Fitting a nanobody to a Bacteroidales lipoprotein

A β-sheet that mixes aromatic side chains with acidic ones poses a double problem: a binder must cover the greasy patches while offering partners to any carboxylate it shields from water. The site on this lipoprotein from Bacteroidales was such a surface, and the binder was a nanobody of 113 residues. All structures and effects described here came from computer prediction, and none was confirmed by experiment.

Target sequence: MKETEFSIYTKWIFVLLTIFNLQACEIEWDDDRPRYPGEATDMLCYKIWSDTFRNNQGFTVTQELRFWADGYGEETLRTVYPDRTQIETFPFEWRWNSYHYDALIWRYRDGAETYFDQLRLDFSTLSGRFGPDSVTFYNMGRF

Starting nanobody: EVQLVESGGGVVQPGGSLRLSCVASRIIFDINLMAWYRQTPGNQRDWLATIFFRDRTSYADSVKGRFTVSRDNAKNTVYLQMNSLRPEDTALYYCRDWNDDYWGQGTLVTVSS

Predicted structure:
């Protein structure tokens, strides 16, 4: 009787935990959105997140973000000038700045911090805000 | 060799304002990550503010809300607008391009009554 009640209680706890995880999978507003905390990190990490734009001087810039699961990251800027291409890499340390994986913070060696807020992540895109600016990065493959 | 020249320092009263300039003499690239530092005698240089590409900015807590970093890439110049200055802001102020390991002589800011 007590063992049967404990077994039923344990099964209900397990079922509730399973239902909670599966309920996240039934939210259809983002098909590739992460459904578990570890899934967000797996989607973020070891991908080349790329955005290409023109800077204020009219040159083409490609910004690439790379995240390692240990909290290391790199920002690479590739600027195409008429006579050369400049490549600059800025290492940083990063972490989730939200329990809901909707914000990142990363810190450069000089102490500067960047907040990437209102983050939406799926298999193909990483989007959010750097202060007032909305930015979308596209997954260009694994590294 | 690239040279960074800080200017705009001076003597001001508490609550006053100054705008510092950092001009790069031979930069032929965009200034993508430029930072301001300050130093008092006998201490390490303290980071104050960084400006990134797309004009993203980051500030140390000690200056947040009082200092604003900006740039004009056409002039190869980064600015530090300092408002509501306090005596503890008295220091030599330096700028540094993240990709260049050069320190200039700095520009002195003195905040005193």
């Amino acid at each position: 009787m007590k063992e049967t009640e404990f077994s039923i209680y344990t099964k209900w706890i397990f079922v509730l935990l399973t239902i909670f995880n599966l309920q996240a999978c039934e939210i259809e507003w983002d098909d590739d959105r992460p459904r578990y905390p570890g899934e967000a990190t797996d989607m973020l990490c070891y991908k080349i997140w790329s955005d290409t734009f023109r800077n204020n001087q009219g040159f083409t810039v490609t910004q690439e973000l790379r995240f390692w699961a240990d909290g290391y990251g790199e920002e690479t800027l590739r600027t195409v000038y008429p006579d050369r291409t400049q490549i600059e890499t800025f290492p940083f340390e990063w972490r989730w700045n939200s329990y809901h994986y909707d914000a990142l913070i990363w810190r450069y060696r000089d102490g500067a911090e960047t907040y990437f807020d209102q983050l939406r992540l799926d298999f193909s895109t990483l989007s959010g805000r750097f202060g007032p600016d909305s930015v979308t990065f596209y997954n260009m493959g694994r590294f | 060799e690239v040279q960074l020249v800080e200017s705009g320092g001076g003597v001001v009263q508490p609550g006053g304002s100054l705008r510092l300039s950092c001009v790069a003499s031979r930069i032929i690239f965009d200034i993508n990550l430029m930072a301001w530092y300050r130093q008092t005698p006998g201490n390490q240089r303290d980071w104050l503010a960084t400006i990134f590409f797309r004009d993203r900015t980051s500030y140390a807590d000690s200056v947040k809300g009082r200092f604003t970093v900006s740039r004009d890439n056409a002039k190869n110049t980064v600015y530090l607008q300092m408002n509501s200055l306090r005596p503890e802001d008295t220091a030599l102020y330096y700028c540094r391009d993240w990709n260049d390991d050069y320190w200039g002589q700095g520009t002195l800011v003195t905040v005193s009554s």

Residues are numbered sequentially along each chain, not by an antibody scheme. Every mutation was in the nanobody, and each variant was compared with the baseline, the best design up to that point.

The first variant changed CDR2 with Phe52 to Asn, Arg54 to Gln and Ser58 to Arg. Phe52 had rested on target Tyr108 and Ala112. Arg54 had formed a salt bridge to target Asp51 and lain against Phe53 and Val135, while Ser58 had touched Ala112 and hydrogen bonded to the Glu113 backbone. Predicted binding was much weaker, and no reliable pose emerged. Losing both nonpolar surface and a charge pair may explain this, but the mutations could not be judged separately.

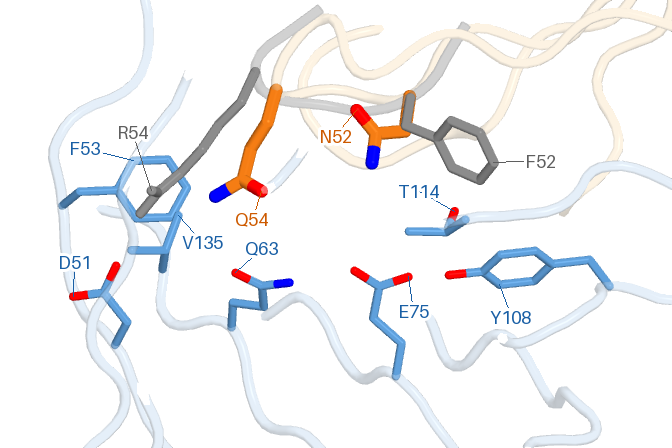
Arg54 to Gln and Phe52 to Asn, overlaid on the baseline pose near target Asp51, Phe53 and Tyr108, with old side chains gray, new ones orange and target residues blue. Dashes in these pictures mark polar contacts in a single prediction; the discussion ignores those that don't recur across predictions.

Phe53 to Asn was next paired with Arg54 to Tyr. The binder's Phe53 had contacted the target's own Phe53, Gln63, Glu75 and Leu77, beside the Arg54 salt bridge. The pair greatly underperformed in silico and could not be placed with confidence. Tyrosine cannot balance the charge of target Asp51, though the asparagine may also have contributed.

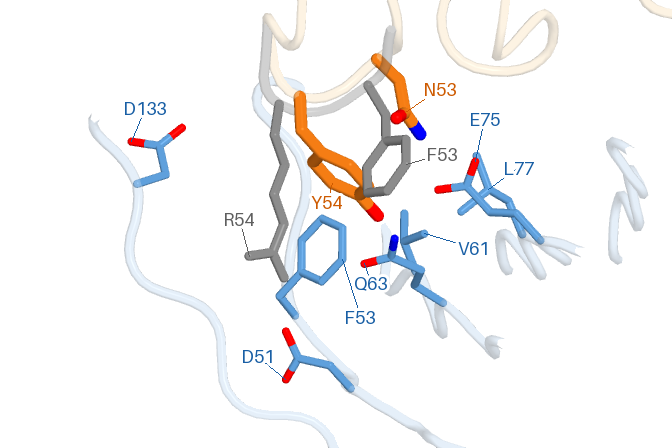
Arg54 to Tyr and Phe53 to Asn, overlaid on the baseline pose near target Asp51, Phe53 and Leu77.

Another variant combined Phe53 to Tyr, at that same patch, with Asn32 to Glu in CDR1. Asn32 had touched target Leu77 and hydrogen bonded to Glu88. Together these were expected to hurt severely, and the binding mode was uncertain. A carboxylate facing target Glu88 was a plausible source of repulsion.

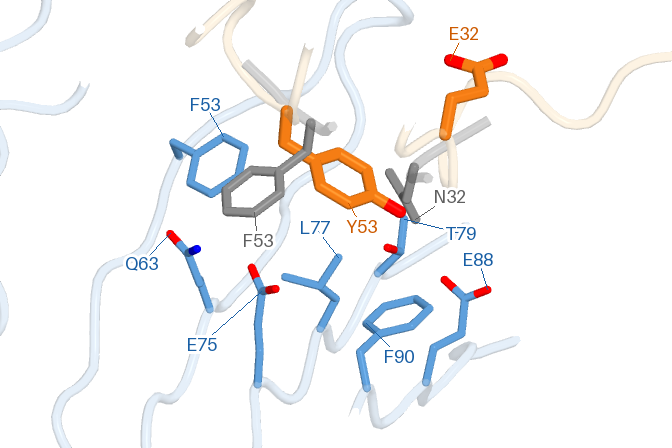
Phe53 to Tyr and Asn32 to Glu, with target Phe53, Leu77 and Glu88.

Asp30 to Asn was tested alone. This CDR1 residue had made a backbone hydrogen bond to target Tyr81. The variant underperformed in silico, with no dependable pose. Asparagine offers the same backbone, so the old contact did not explain the loss.

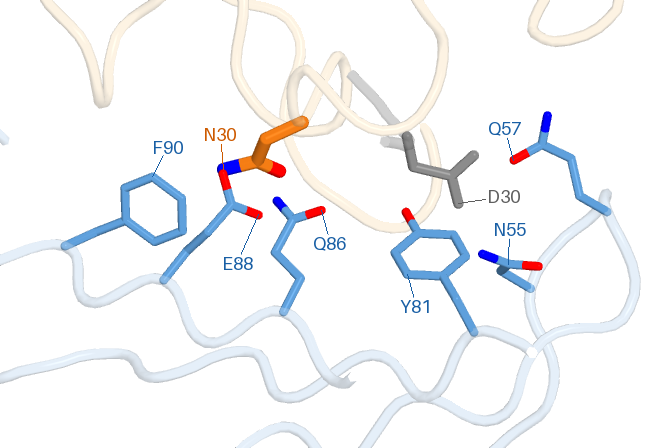
Asp30 to Asn, overlaid on the baseline pose near target Tyr81, Gln86 and Glu88.

Asp30 to Asn was then joined by Ile28 to Leu and Arg54 to Lys. Ile28 had only grazed target Arg84, whereas Asp30 had bonded to Tyr81 and Arg54 had paired with Asp51. Predicted binding fell sharply, and the complex was poorly defined. Conservative as each mutation looked, the set was not tolerated.

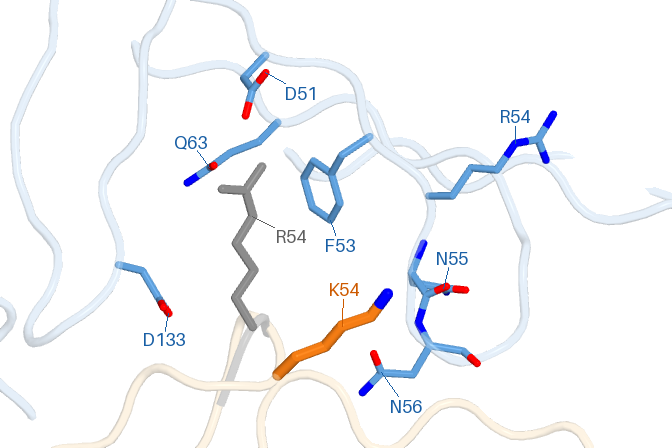
Arg54 to Lys, overlaid on the baseline pose near target Asp51, Phe53 and Gln63.

Phe53 to Val shrank the side chain that had spanned target Phe53, Gln63, Glu75 and Leu77. This mutation was expected to help, and the variant became the baseline. Valine kept the nonpolar partners, Phe53 and Leu77, and withdrew from the polar ones, while binder Tyr37 gained a hydrogen bond to target Asp110. The ring had perhaps crowded polar groups better served by its neighbors, since binder Arg54 now hydrogen bonded to target Gln63.

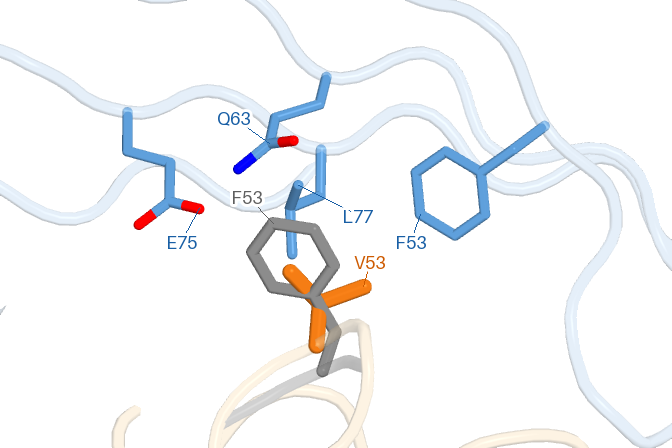
Phe53 to Val, with target Phe53, Gln63, Glu75 and Leu77.

On this background, Arg54 to Thr was combined with Trp98 to Phe. Arg54 had engaged target Asp51, Gln63, Phe53 and Val135. Trp98, in CDR3, had lain across target Phe90, Tyr108, Arg109 and Asp110, with a backbone hydrogen bond to Arg109. Predicted binding was far weaker, and no convincing pose was found. Both replacements were smaller, and either could have left a gap.

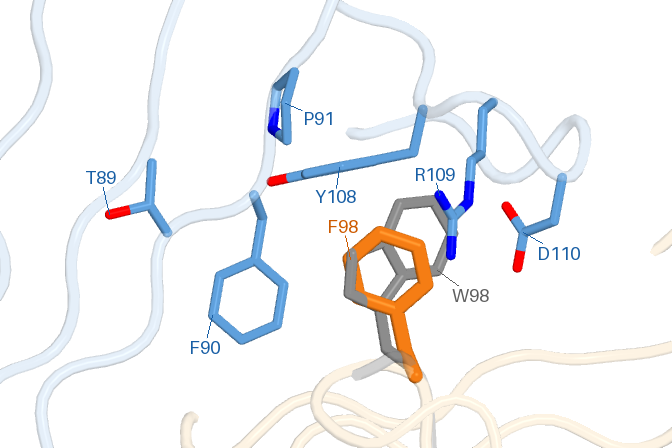
Trp98 to Phe, overlaid on the baseline pose near target Phe90, Tyr108 and Arg109.

Arg54 to Lys, made by itself, kept a positive charge at the position that had paired with target Asp51 and bonded to Gln63. It underperformed badly in silico, leaving the pose unresolved. Charge alone was apparently insufficient. Arginine's flat guanidinium group can donate hydrogen bonds in several directions while lying against an aromatic ring, which lysine's amine does poorly.

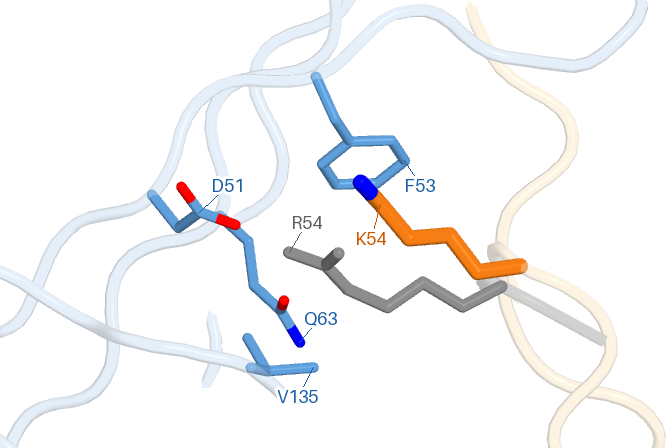
Arg54 to Lys, overlaid on the baseline pose near target Asp51, Phe53, Gln63 and Val135.

Asp30 to His, Arg56 to Lys and Asn99 to Phe touched all three CDRs. Asp30 had hydrogen bonded to target Asn55 and Tyr81. Arg56 had formed a salt bridge with target Glu75, bonded to Thr114 and leaned on Phe130, while Asn99 had merely brushed Glu88, Thr89 and Phe90. The combination was expected to hurt greatly and gave no trustworthy pose. Lysine may again have been a poor substitute for arginine, though this was not isolated.

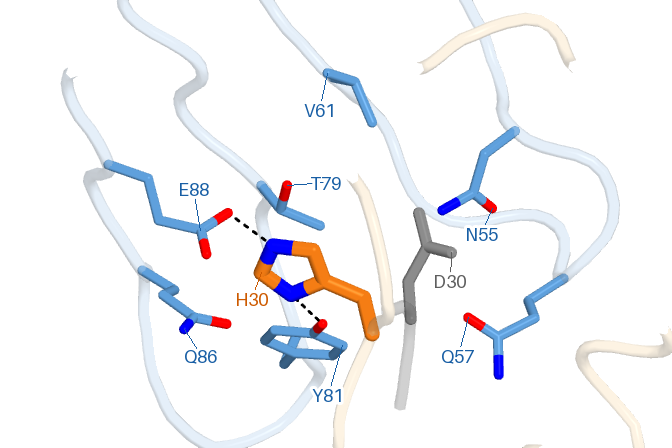
Asp30 to His, with target Asn55, Tyr81 and Glu88.

Asp30 to Asn returned, now with Ile31 to Leu. Asp30 had bonded to target Asn55 and Tyr81, and Ile31 had no persistent partner. Predicted binding was stronger, and both mutations entered the baseline. Asn30 hydrogen bonded to target Thr79, Tyr81, Gln86 and Glu88, while Leu31 still made no stable contact. An amide can donate to Glu88 where a carboxylate would be repelled. Yet Asn30 alone had underperformed earlier, so any benefit probably depended on Leu31, Val53 or both.

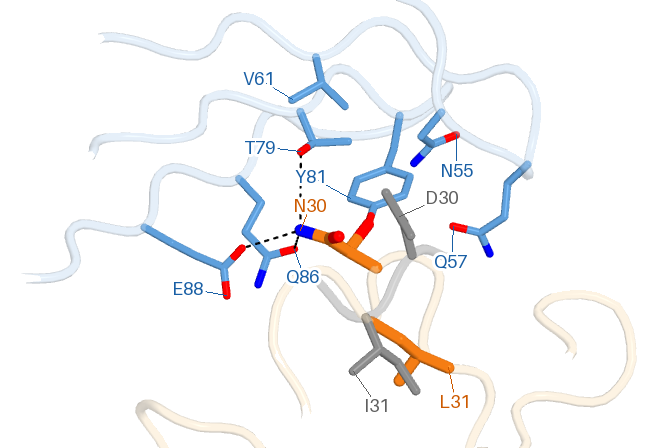
Asp30 to Asn and Ile31 to Leu, with target Thr79, Tyr81, Gln86 and Glu88.

The next variant carried Phe29 to Pro, Leu33 to Phe and Phe52 to Leu. Phe29 had made a backbone hydrogen bond to target Gln57, Leu33 had touched Phe90, and Phe52 had covered Tyr108 and Ala112. It outperformed the baseline by a wide margin in silico and replaced it. Pro29 kept the backbone bond, Phe33 reached both Phe90 and Tyr108, and Leu52 retained Tyr108. Binder Arg54 gained contact with target Phe130 and Arg56 bonded to Tyr108, although Asn32 lost its bond to Glu88 and Arg26 approached the like-charged target Arg84. Proline may have stiffened CDR1 while the other mutations redistributed bulk around Tyr108, but the credit belonged to the set.

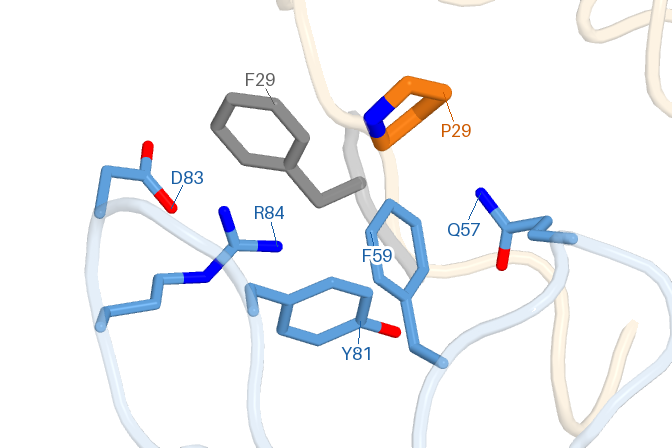
Phe29 to Pro, with target Gln57, Phe59 and Tyr81.

Ser58 to His enlarged a residue that had sat against target Ala112 and bonded to the Glu113 backbone. The outcome was much weaker predicted binding. Histidine contacted and hydrogen bonded to Thr114 instead, the pose shifted, and binder Ile28 lost its hold on target Phe59 and Tyr81. The ring probably did not fit the close approach that serine allowed.

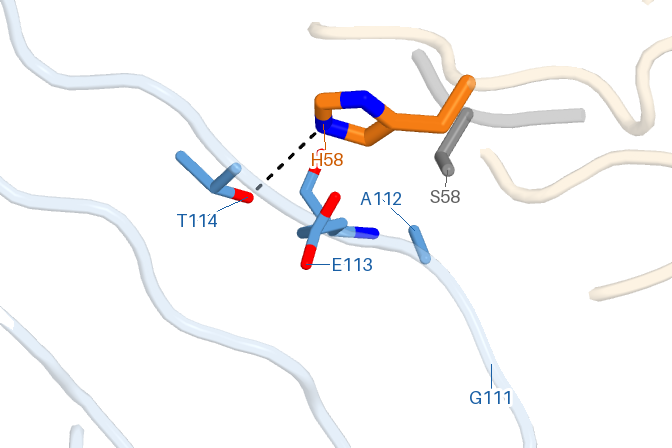
Ser58 to His, with target Ala112, Glu113 and Thr114.

Leu31 to Phe, Thr50 to Ala and Thr57 to Tyr came together. Leu31 had by now settled against target Gln57 with a backbone hydrogen bond, Thr50 had touched Ala112, and Thr57 had skimmed Glu113. These mutations were expected to hurt considerably. None of the new residues held a lasting contact. Binder Pro29 gained packing on target Tyr81 and Asp55 on Asn56, but Ile28 left Phe59 and Tyr81, suggesting that CDR1 had been disturbed.

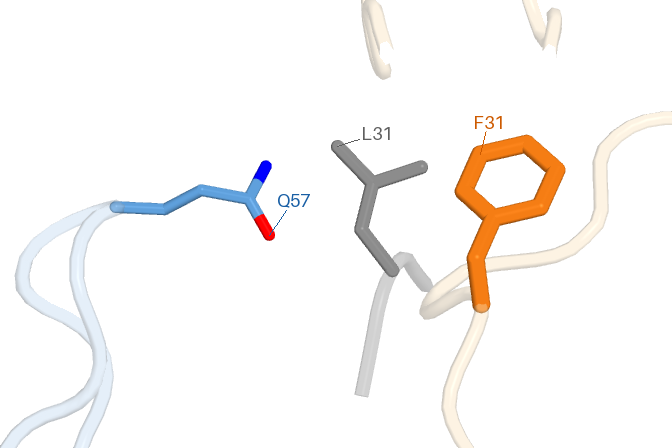
Leu31 to Phe, with target Gln57.

Arg54 to Thr was then made alone, replacing the side chain that had linked target Asp51, Gln63, Phe53, Phe130 and Val135. Predicted binding dropped steeply, with no credible pose. Short and neutral, threonine presumably could neither reach the carboxylate nor cover the rings.

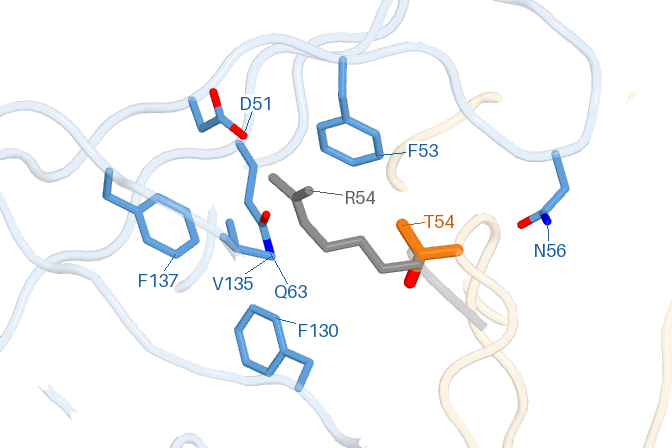
Arg54 to Thr, overlaid on the baseline pose near target Asp51, Phe53 and Phe130.

Thr50 to Asn altered the residue resting on target Ala112. This variant underperformed in silico. Asparagine only just reached Gly111, and the binder moved: Asn32 regained target Glu88 and Phe33 met Glu75 and Leu77, but Ile28 lost Phe59 and Tyr81. Threonine's methyl group likely suited the alanine better than an amide did.

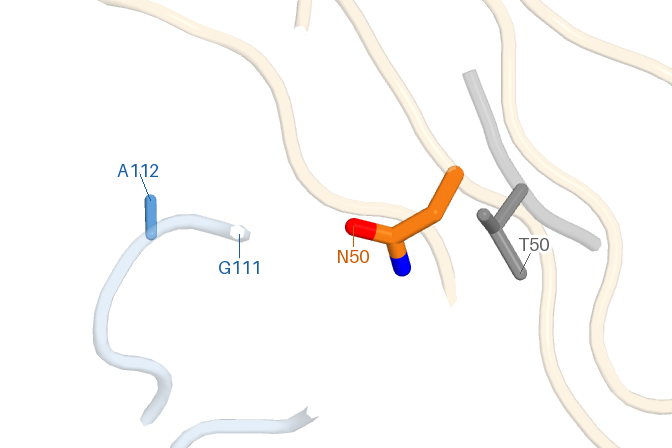
Thr50 to Asn, with target Gly111 and Ala112.

Asn32 to Lys accompanied Asp55 to Gly. Asn32 had hydrogen bonded to target Asn55 and Thr79 and touched Leu77, and Asp55 had bonded to Asn56. Predicted binding was far weaker, and the orientation was uncertain. Despite the acidic residues nearby, lysine may have been too long, or glycine may have loosened CDR2.

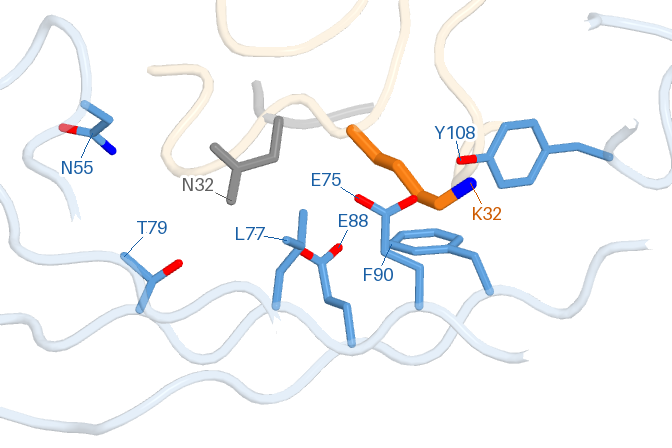
Asn32 to Lys, with target Asn55, Leu77, Thr79 and Glu88.

Asn30 to Asp was combined with Phe33 to Asn and Asn99 to Gln. Asn30 had bonded to target Tyr81 and Glu88, Phe33 had covered Phe90 and Tyr108, and Asn99 had touched Phe90. The variant fell far below the baseline in silico and adopted a different pose. Asp30 had no consistent partner, Asn33 grazed target Glu113, and Gln99 lay on Tyr115. Restoring a charge near Glu88 and removing the ring could each have unseated the binder.

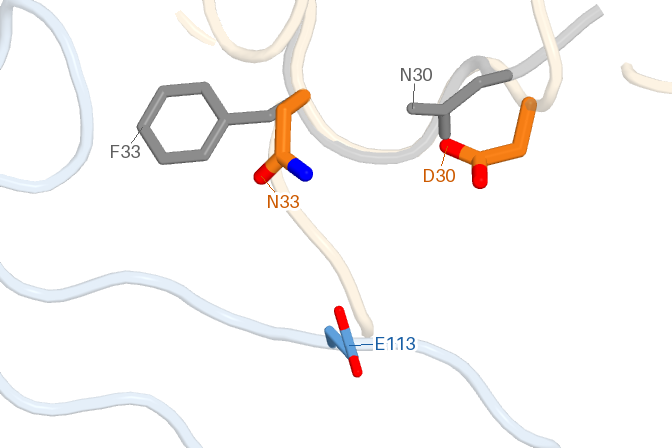
Asn30 to Asp and Phe33 to Asn, with the baseline binder overlaid on the new pose near target Glu113.

The best design overall therefore carried Phe29 to Pro, Asp30 to Asn, Ile31 to Leu, Leu33 to Phe, Phe52 to Leu and Phe53 to Val. Its predicted binding was far stronger than at the start, and its interface was modelled with confidence.

Final nanobody: EVQLVESGGGVVQPGGSLRLSCVASRIIPNLNFMAWYRQTPGNQRDWLATILVRDRTSYADSVKGRFTVSRDNAKNTVYLQMNSLRPEDTALYYCRDWNDDYWGQGTLVTVSS

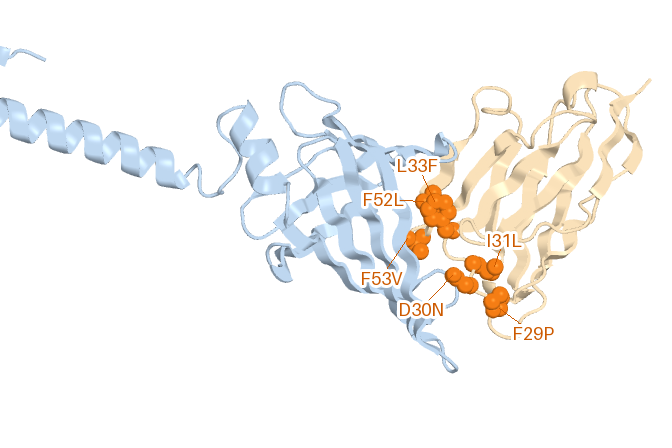
The final complex, with the target pale blue, the binder pale orange and the side chains that differ from the start as orange spheres.

The predictions favored, most clearly, arginine at binder position 54, pairing with target Asp51 while lying on Phe53 and Phe130. They preferred a compact hydrophobe at 53 against target Phe53 and Leu77, and small residues, Thr50 and Ser58, against Ala112. With less direct support, they favored Arg56 opposite target Glu75, Phe33, Leu52 and Trp98 over the Phe90 and Tyr108 patch, and neutral amides at 30 and 32 among target Thr79, Tyr81 and Glu88, within a CDR1 that kept Ile28 on Phe59 and Tyr81. They argued against replacing Arg54, even with lysine, against bulk at 58 or an amide at 50, and, more tentatively, against either charge at 32.